# Side-chain replacements in a minibinder against a Thermus DUF4143 protein

The target was a DUF4143 domain-containing protein from Thermus, possibly a single domain of it. Its site was a largely helical surface of aliphatic and aromatic side chains, accompanied by polar and charged groups.

Target sequence: MDLYLLRRLPPLEAHVGKRLIRSPKLYLRDSGLVHALLHIPDLEALLAHPVVGASYEGFVVENLLRVLPEGGEAFFYRTRAGAEVDLVLSLPGGRMVAVEVKRSLAPKPSRGFLEAIGDLAPQAAYVVYPGKEAFPLGRGVWATPLKALMENVGRGA

Starting binder, 69 residues: SLAENLLEFHRNLYLDIVFALRRRGGASRRRARRIARRFVLAAFRYISSAFDIDASDDELDDVFDAADQ

A model of the two together, with the target as the first chain:
């Protein structure tokens, strides 16, 4: 069962000289969650863990997909060397945007994200976080509120 | 708006969970709805707070009620 929290994305087919993992990134498929919800009396403990991660990331991804301009596409990128971007947006005009999602008010880009940026050389790289202000994280990466990125993506054509 | 998107996201999540609890879990309609409402309300509150979205528990309850009709 594919829960609405996470969307299935295709892999980015890029020639970067590294071995690529071509399996689609699986967003939450959770028959175990169904079983747990029916049989675990402490729903608050269960909800605190799986709900927070899955719903937060899912909401961010869905909102970005809703504002994609016509011709825009979304992918994941992952190599066996450990490079990883959960969301890569291909916008009109050949603009590539790499996106990572964090829940921290003081986010840091993951090592895998920084390696992937080196591989892909996207025109922009963002970490979506729950704060109110955009600020630089170094290496051309910006922390950004969701709403600001949605505006950027929607106008990027 | 983000508030409209939040409510729609959680409406869809609610319906998916009700369907899964009934089809895969064998729960009655009433039981599936009760469990799904509690689960989705918790997710809704976290995301609403995290992104400072102006959407209330009452608006979500209205969404659940409409979805159940």
């Amino acid at each position: 069962m594919d829960l609405y929290l996470l969307r299935r994305l295709p892999p980015l087919e890029a020639h970067v000289g590294k071995r690529l993992i071509r399996s689609p990134k699986l967003y939450l498929r959770d028959s175990g969650l169904v079983h747990a919800l029916l049989h675990i009396p402490d729903l608050e403990a269960l909800l605190a863990h799986p709900v927070v991660g899955a719903s937060y990331e899912g909401f961010v991804v869905e909102n970005l997909l809703r504002v994609l301009p016509e011709g825009g596409e979304a992918f994941f990128y992952r190599t066996r060397a450990g490079a990883e971007v959960d969301l890569v947006l291909s916008l009109p005009g050949g603009r590539m945007v790499a996106v990572e999602v964090k829940r921290s008010l003081a986010p840091k880009p993951s090592r895998g994200f920084l390696e992937a940026i080196g591989d892909l050389a996207p025109q922009a790289a963002y970490v979506v976080y729950p704060g109110k202000e955009a600020f630089p994280l170094g290496r051309g990466v910006w922390a950004t509120p969701l709403k600001a990125l949605m505006e950027n993506v929607g106008r990027g054509a | 708006s983000l508030a409209e998107n939040l409510l729609e996201f959680h409406r869809n999540l609610y319906l998916d969970i009700v369907f899964a609890l009934r089809r895969r879990g064998g729960a009655s309609r009433r039981r599936a709805r009760r469990i799904a409402r509690r689960f989705v309300l918790a997710a809704f509150r976290y995301i609403s707070s995290a992104f400072d979205i102006d959407a209330s528990d009452d608006e979500l309850d209205d969404v659940f009620d409409a979805a159940d009709q």

In the starting design, binder helix 1 reached target residues including Val34, Phe59 and Arg66, while helix 2 met target Leu37, Leu47, Tyr56 and Phe59. Each variant carried replacements in the working design, meaning the best binder up to that point. All structures and outcomes were computed predictions, with no experimental check.

1. With Ala42→Val and Tyr46→Glu, both in helix 2, the variant ranked about the same as the start and was not kept. Valine added target Leu43 and Leu46 to alanine's contact with Leu47. Glutamate formed a salt bridge with target Arg103 but gave up tyrosine's packing against target Tyr56. A gain and a loss may have cancelled.

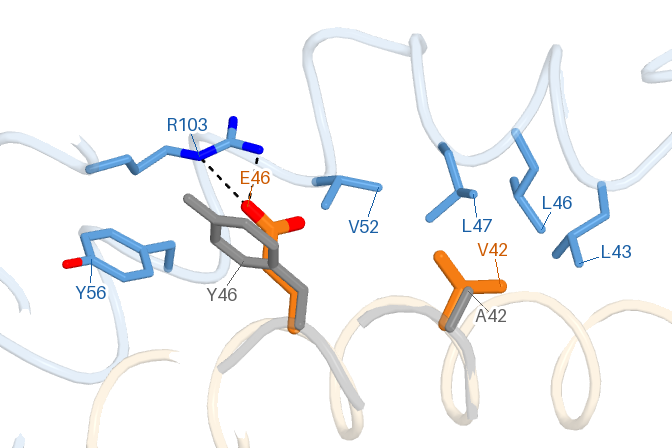
Ala42→Val and Tyr46→Glu, with old side chains gray, new ones orange, and target residues including Leu43, Leu47, Tyr56 and Arg103 blue. Throughout, dashed lines are the polar contacts of just the one model drawn; some don't hold up in repeat predictions, and the text doesn't count them.

2. Leu13→Ile in helix 1 and Ile53→Phe in a loop had a negative predicted effect. The new side chains kept the old partners, target Leu5 and Phe59 respectively. Elsewhere, contacts were both gained and lost, with no clear explanation for the decline. The start remained the working design.

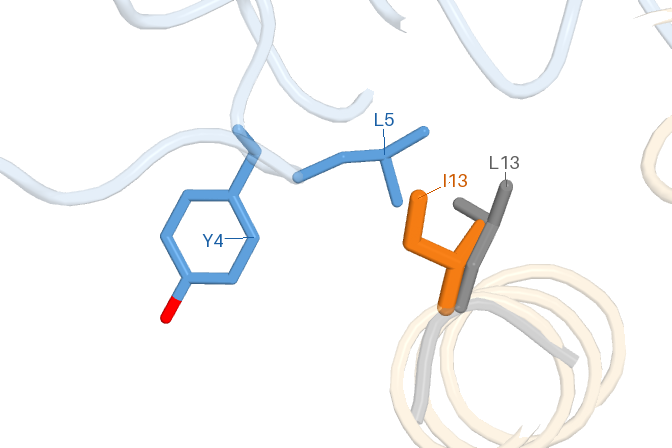
Leu13→Ile beside target Tyr4 and Leu5.

3. The variant carrying Asp16→Lys and Ser49→Asn ranked better and became the working design. In helix 1, aspartate had only grazed target Leu3 and Tyr4, whereas lysine rested against target Leu5. Position 49, in helix 2, made no lasting contact before or after. Lysine's long hydrocarbon stem may suit a leucine neighbor, although the two replacements were not tested apart.

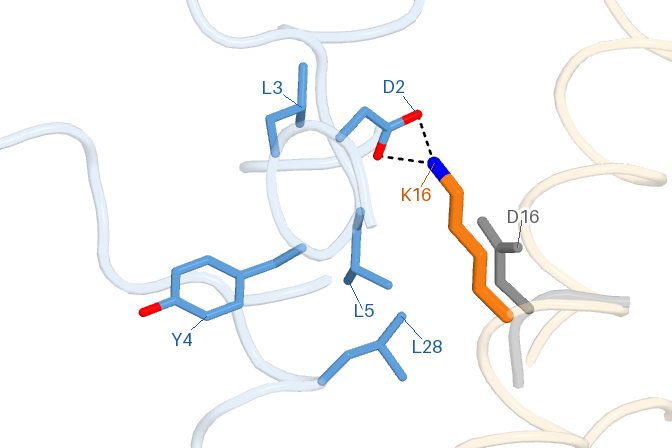
Asp16→Lys near target Asp2, Leu3, Tyr4 and Leu5.

4. Glu8→Gln and Phe9→Arg, neighbors in helix 1, ranked far worse and were dropped. Neutral glutamine lost glutamate's salt bridge to target Arg66. Phenylalanine had lain against target Leu6, Ser55, Gly58, Phe59 and Glu62, of which arginine retained only Gly58 and Phe59. Losing the charge pair, the broad ring packing or both could account for the fall.

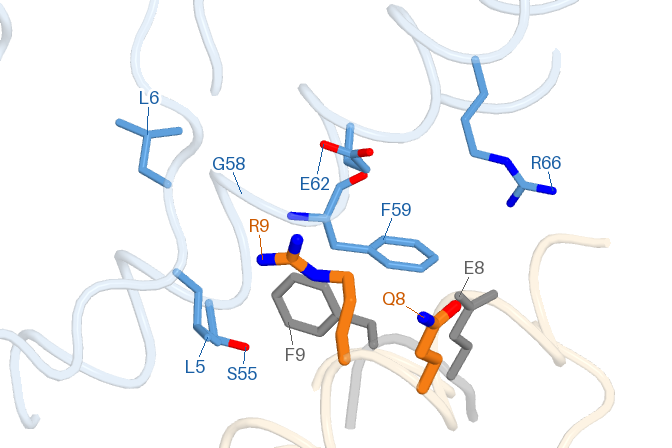
Glu8→Gln and Phe9→Arg with target Gly58, Phe59, Glu62 and Arg66.

5. For Asn5→Leu and Leu21→His, both in helix 1, the predicted effect was strongly negative, and neither was kept. Leucine still touched target Asn63 and Arg66 but could not reproduce asparagine's hydrogen bonds to them. Histidine bonded to the backbone of target Ser31 and stayed against Val34, but lost target Leu37 and Leu38. The pair apparently put a nonpolar group among polar partners and a polar group on a hydrophobic patch.

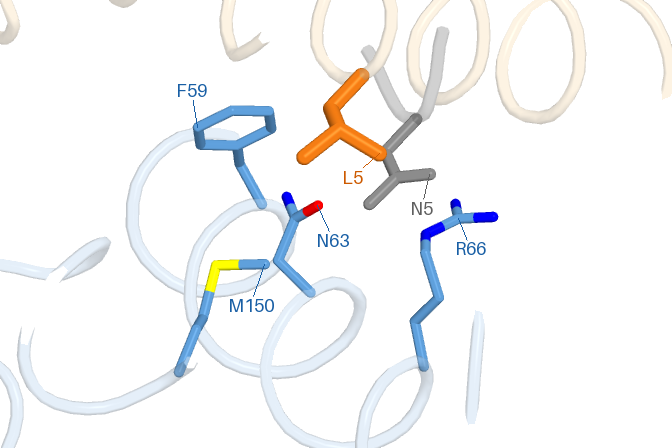
Asn5→Leu beside target Phe59, Asn63, Arg66 and Met150.

6. Combining Leu6→Phe with Phe9→Tyr ranked worse, leaving the working design unchanged. Position 6, in helix 1, stayed against target Phe59. Tyrosine preserved most of the original ring's packing and hydrogen-bonded to the backbone of target Ser55. Enlarging both side chains might have crowded this region, but the contacts showed no clear cause.

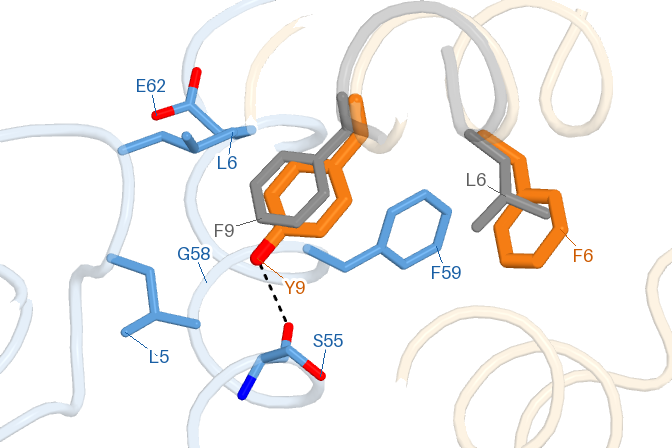
Leu6→Phe and Phe9→Tyr around target Ser55, Gly58, Phe59 and Glu62.

7. Phe9→Val and Ala20→Val had a large negative predicted effect and were discarded. At position 20 in helix 1, valine reached target Asp30 and Val34, where alanine had hardly made contact. At position 9, it lost the ring's contacts with target Ser55 and Gly58. Glycine leaves room for a flat ring to lie close to a helix, a space that short, branched valine probably could not fill.

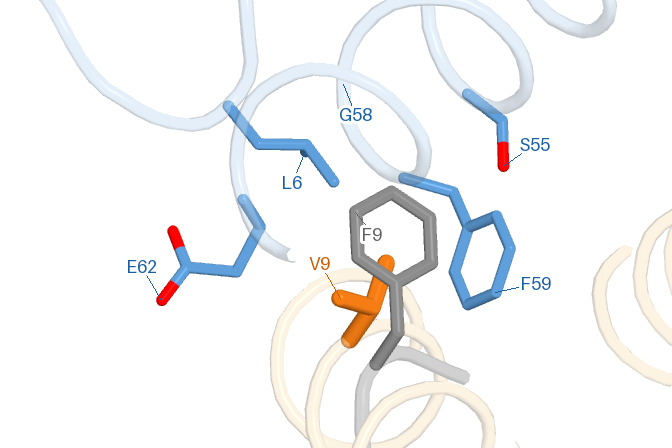
Phe9→Val facing target Leu6, Ser55, Gly58, Phe59 and Glu62.

8. Leu13→Arg and Ala42→Val had a positive predicted effect, and both entered the working design. Position 13 remained marginal, with leucine skimming target Leu5 and arginine skimming Leu5 and Ser55. Valine added target Leu46 to the existing contacts with Leu43 and Leu47. Fuller packing against these leucines was a plausible benefit, perhaps offset by Tyr46→Glu in variant 1, but valine was never tested alone.

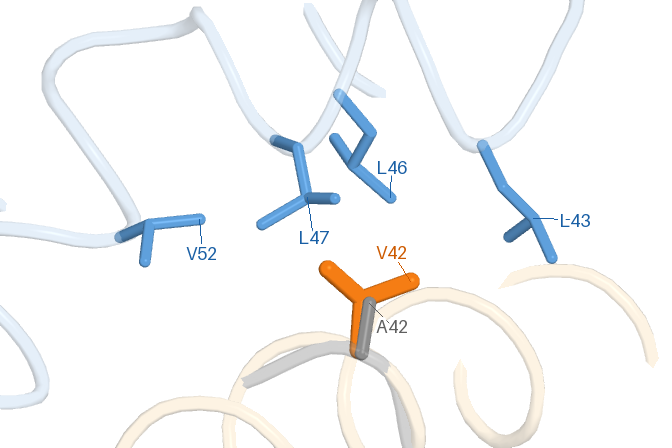
Ala42→Val among target Leu43, Leu46, Leu47 and Val52.

9. With Asn5→Asp and Phe19→Asp in helix 1, the variant ranked far worse and was set aside. Aspartate at position 5 lost the hydrogen bond to target Asn63 and formed a salt bridge with target Arg66. Binder Glu8 lost its own bridge to that arginine, so one charge pair merely replaced another. At position 19, aspartate abandoned phenylalanine's hydrophobic contact with target Leu3, which may have added to the cost.

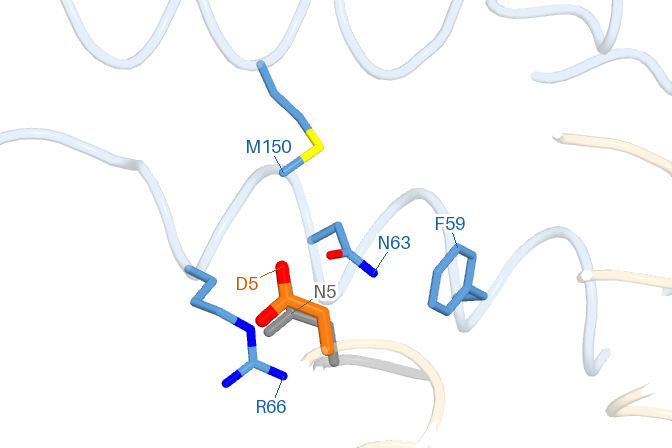
Asn5→Asp next to target Asn63 and Arg66.

10. The predicted effect of Phe9→Tyr and Ile17→Tyr was roughly neutral, so the working design stood. Tyrosine at position 9 lost target Leu6, kept Gly58, Phe59 and Glu62, and hydrogen-bonded to the target backbone at Ser55 and Phe59. Farther along helix 1, position 17 kept target Leu33 and added Leu37. Tyrosine thus seemed tolerable at position 9, at least in this pairing, though the extra contacts brought no net advantage.

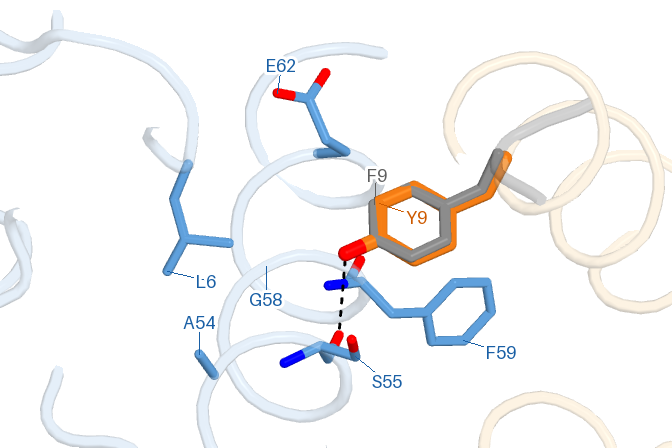
Phe9→Tyr alongside target Ser55, Gly58, Phe59 and Glu62.

11. Leu2→Asn and Arg24→Asn, at opposite ends of helix 1, ranked far worse and were not retained. Position 2 lost its packing against target Met150. Arginine had lain along target Asp30, Ser31 and Val34 and formed a salt bridge with Asp30, whereas the shorter, uncharged asparagine only brushed target Met1 and Val34. Each end of the helix appeared to lose an anchor.

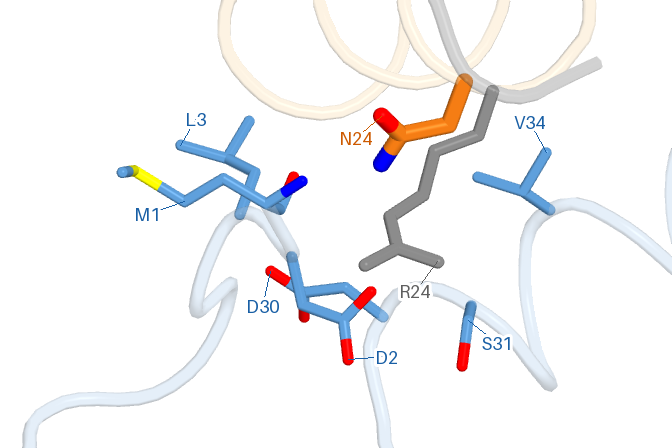
Arg24→Asn near target Met1, Asp30, Ser31 and Val34.

12. The helix 2 replacements Phe39→Tyr and Tyr46→Phe ranked worse and were dropped. Position 39 kept target Leu37, Leu46 and Val51 and gained hydrogen bonds to target Ser55 and the Val51 backbone. Position 46 still met target Val52, Tyr56 and Arg103. These contacts did not explain the decline, although a hydroxyl must generally shed water to enter an interface, and new bonds do not always repay that cost.

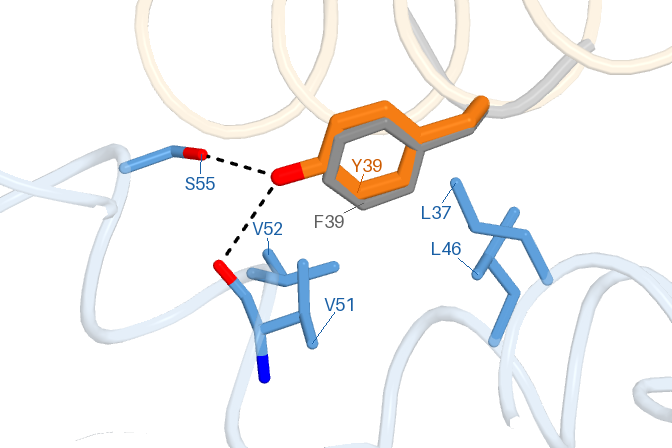
Phe39→Tyr with target Leu37, Leu46, Val51 and Ser55.

13. Arg13→Lys with Ile47→Ala had a strongly negative predicted effect, and the working design stayed. The variant could not be placed reliably on the target, so its contacts were unknown. Beforehand, arginine had been peripheral, while the helix 2 isoleucine had nestled against target Ser55, Tyr56 and Phe59. Removing that hydrophobic bulk seemed the likelier cause, though it was not isolated.

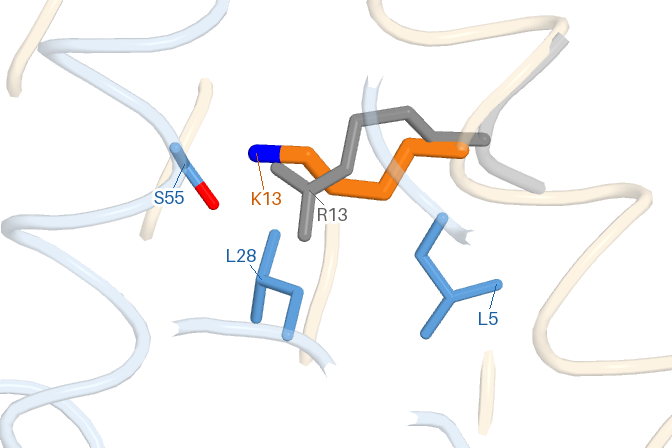
Arg13→Lys, overlaid on the earlier design's pose, near target Leu5, Leu28 and Ser55.

14. The variant with Phe9→Ser and Phe39→Tyr ranked far worse and was discarded. Small, polar serine scarcely reached target Phe59 and lost the ring's other partners, Leu6, Gly58 and Glu62. Tyrosine at position 39 made the same contacts as in variant 12. The steeper fall here pointed toward the loss of the ring at position 9.

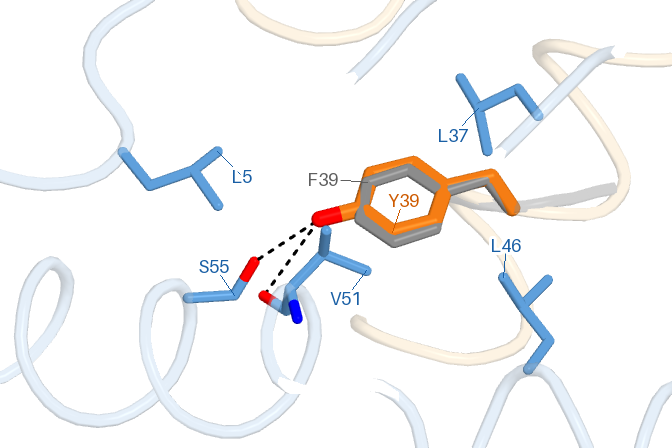
Phe39→Tyr beside target Leu5, Leu37, Leu46, Val51 and Ser55.

15. For Arg31→Glu and Tyr46→Phe in helix 2, the predicted effect was large and negative, and neither was carried forward. The modelled complex was too uncertain for its contacts to be read. Previously, arginine had only grazed target Leu38, and tyrosine had rested on target Val52, Tyr56 and Arg103. Since Tyr46→Phe had accompanied a smaller decline in variant 12, the charge reversal was suspect, but its mechanism remained unclear.

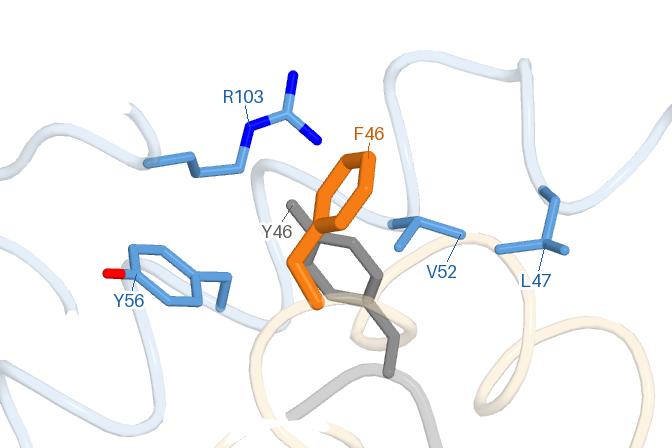
Tyr46→Phe, overlaid on the earlier design's pose, with target Leu47, Val52, Tyr56 and Arg103.

16. Phe9→Leu and Arg38→Tyr ranked far worse, leaving the working design in place. Leucine kept target Phe59 and Glu62 but exchanged Leu6 and Gly58 for Leu5 and Arg66. In helix 2, tyrosine replaced arginine's packing against target Leu43 with a hydrogen bond to its backbone and a contact with target Leu46. Hydrophobicity alone may not have sufficed at position 9, although the lost arginine could also have mattered.

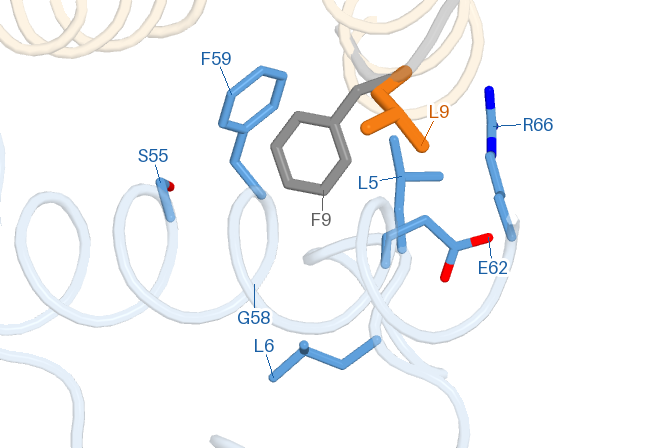
Phe9→Leu among target Leu5, Gly58, Phe59, Glu62 and Arg66.

17. With Arg13→Leu and Ala43→Asp, the variant ranked better and became the working design. Position 13 returned to its starting residue, which only skimmed target Leu5. In helix 2, alanine had hardly reached target Ser55, whereas aspartate hydrogen-bonded to it, a natural pairing of carboxylate and hydroxyl. Binder Tyr46 also gained a hydrogen bond to target Arg103, as it had in several lower-ranked variants. The serine bond was therefore the more plausible contributor, though the two replacements were not separated.

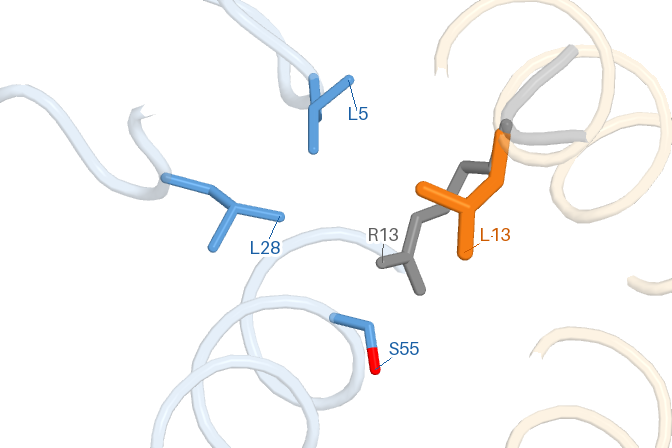
Arg13→Leu near target Leu5, Leu28 and Ser55.

Variant 17 was the best design overall. It ranked far better than the start, and its interface was predicted with confidence. Its net replacements were Asp16→Lys, Ala42→Val, Ala43→Asp and Ser49→Asn.

Final sequence: SLAENLLEFHRNLYLKIVFALRRRGGASRRRARRIARRFVLVDFRYISNAFDIDASDDELDDVFDAADQ

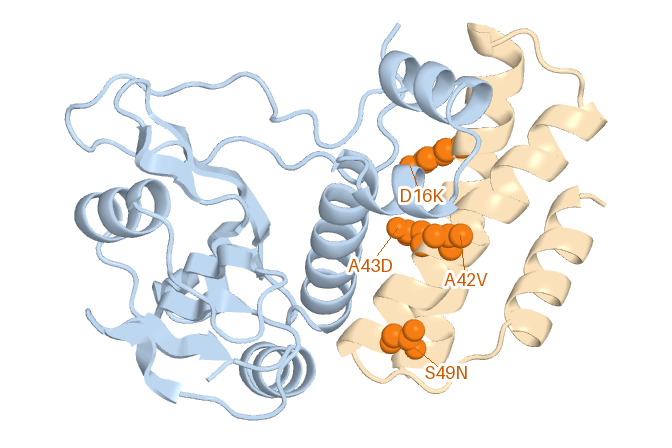
The whole final complex, with the target pale blue, the binder pale orange and side chains that differ from the start as orange spheres.

Because replacements came in pairs, the preferences of single positions remained inferences. The predictions favored a hydrophobic core around target Tyr56 and Phe59, with an aromatic ring at binder position 9 and a bulky aliphatic side chain at 47, supported by binder Leu6, Tyr46 and the unvaried Phe51. Nonpolar binder residues Leu21, Phe39 and Val42 covered the leucine-rich surface around target Leu37 and Leu43, and binder Leu2 met target Met150.

Around this packing, the predictions favored matched polar partners: binder Asn5 with target Asn63 and Arg66, binder Glu8 with target Arg66, binder Arg24 with target Asp30, and binder Asp43 with target Ser55. They also leaned toward lysine at binder position 16 and toward keeping arginine at 31. They disfavored variants that removed the ring at binder position 9, shrank 47, or put polar groups at 2, 19 or 21, and added hydrogen bonds or salt bridges did not rescue variants that gave up key packing.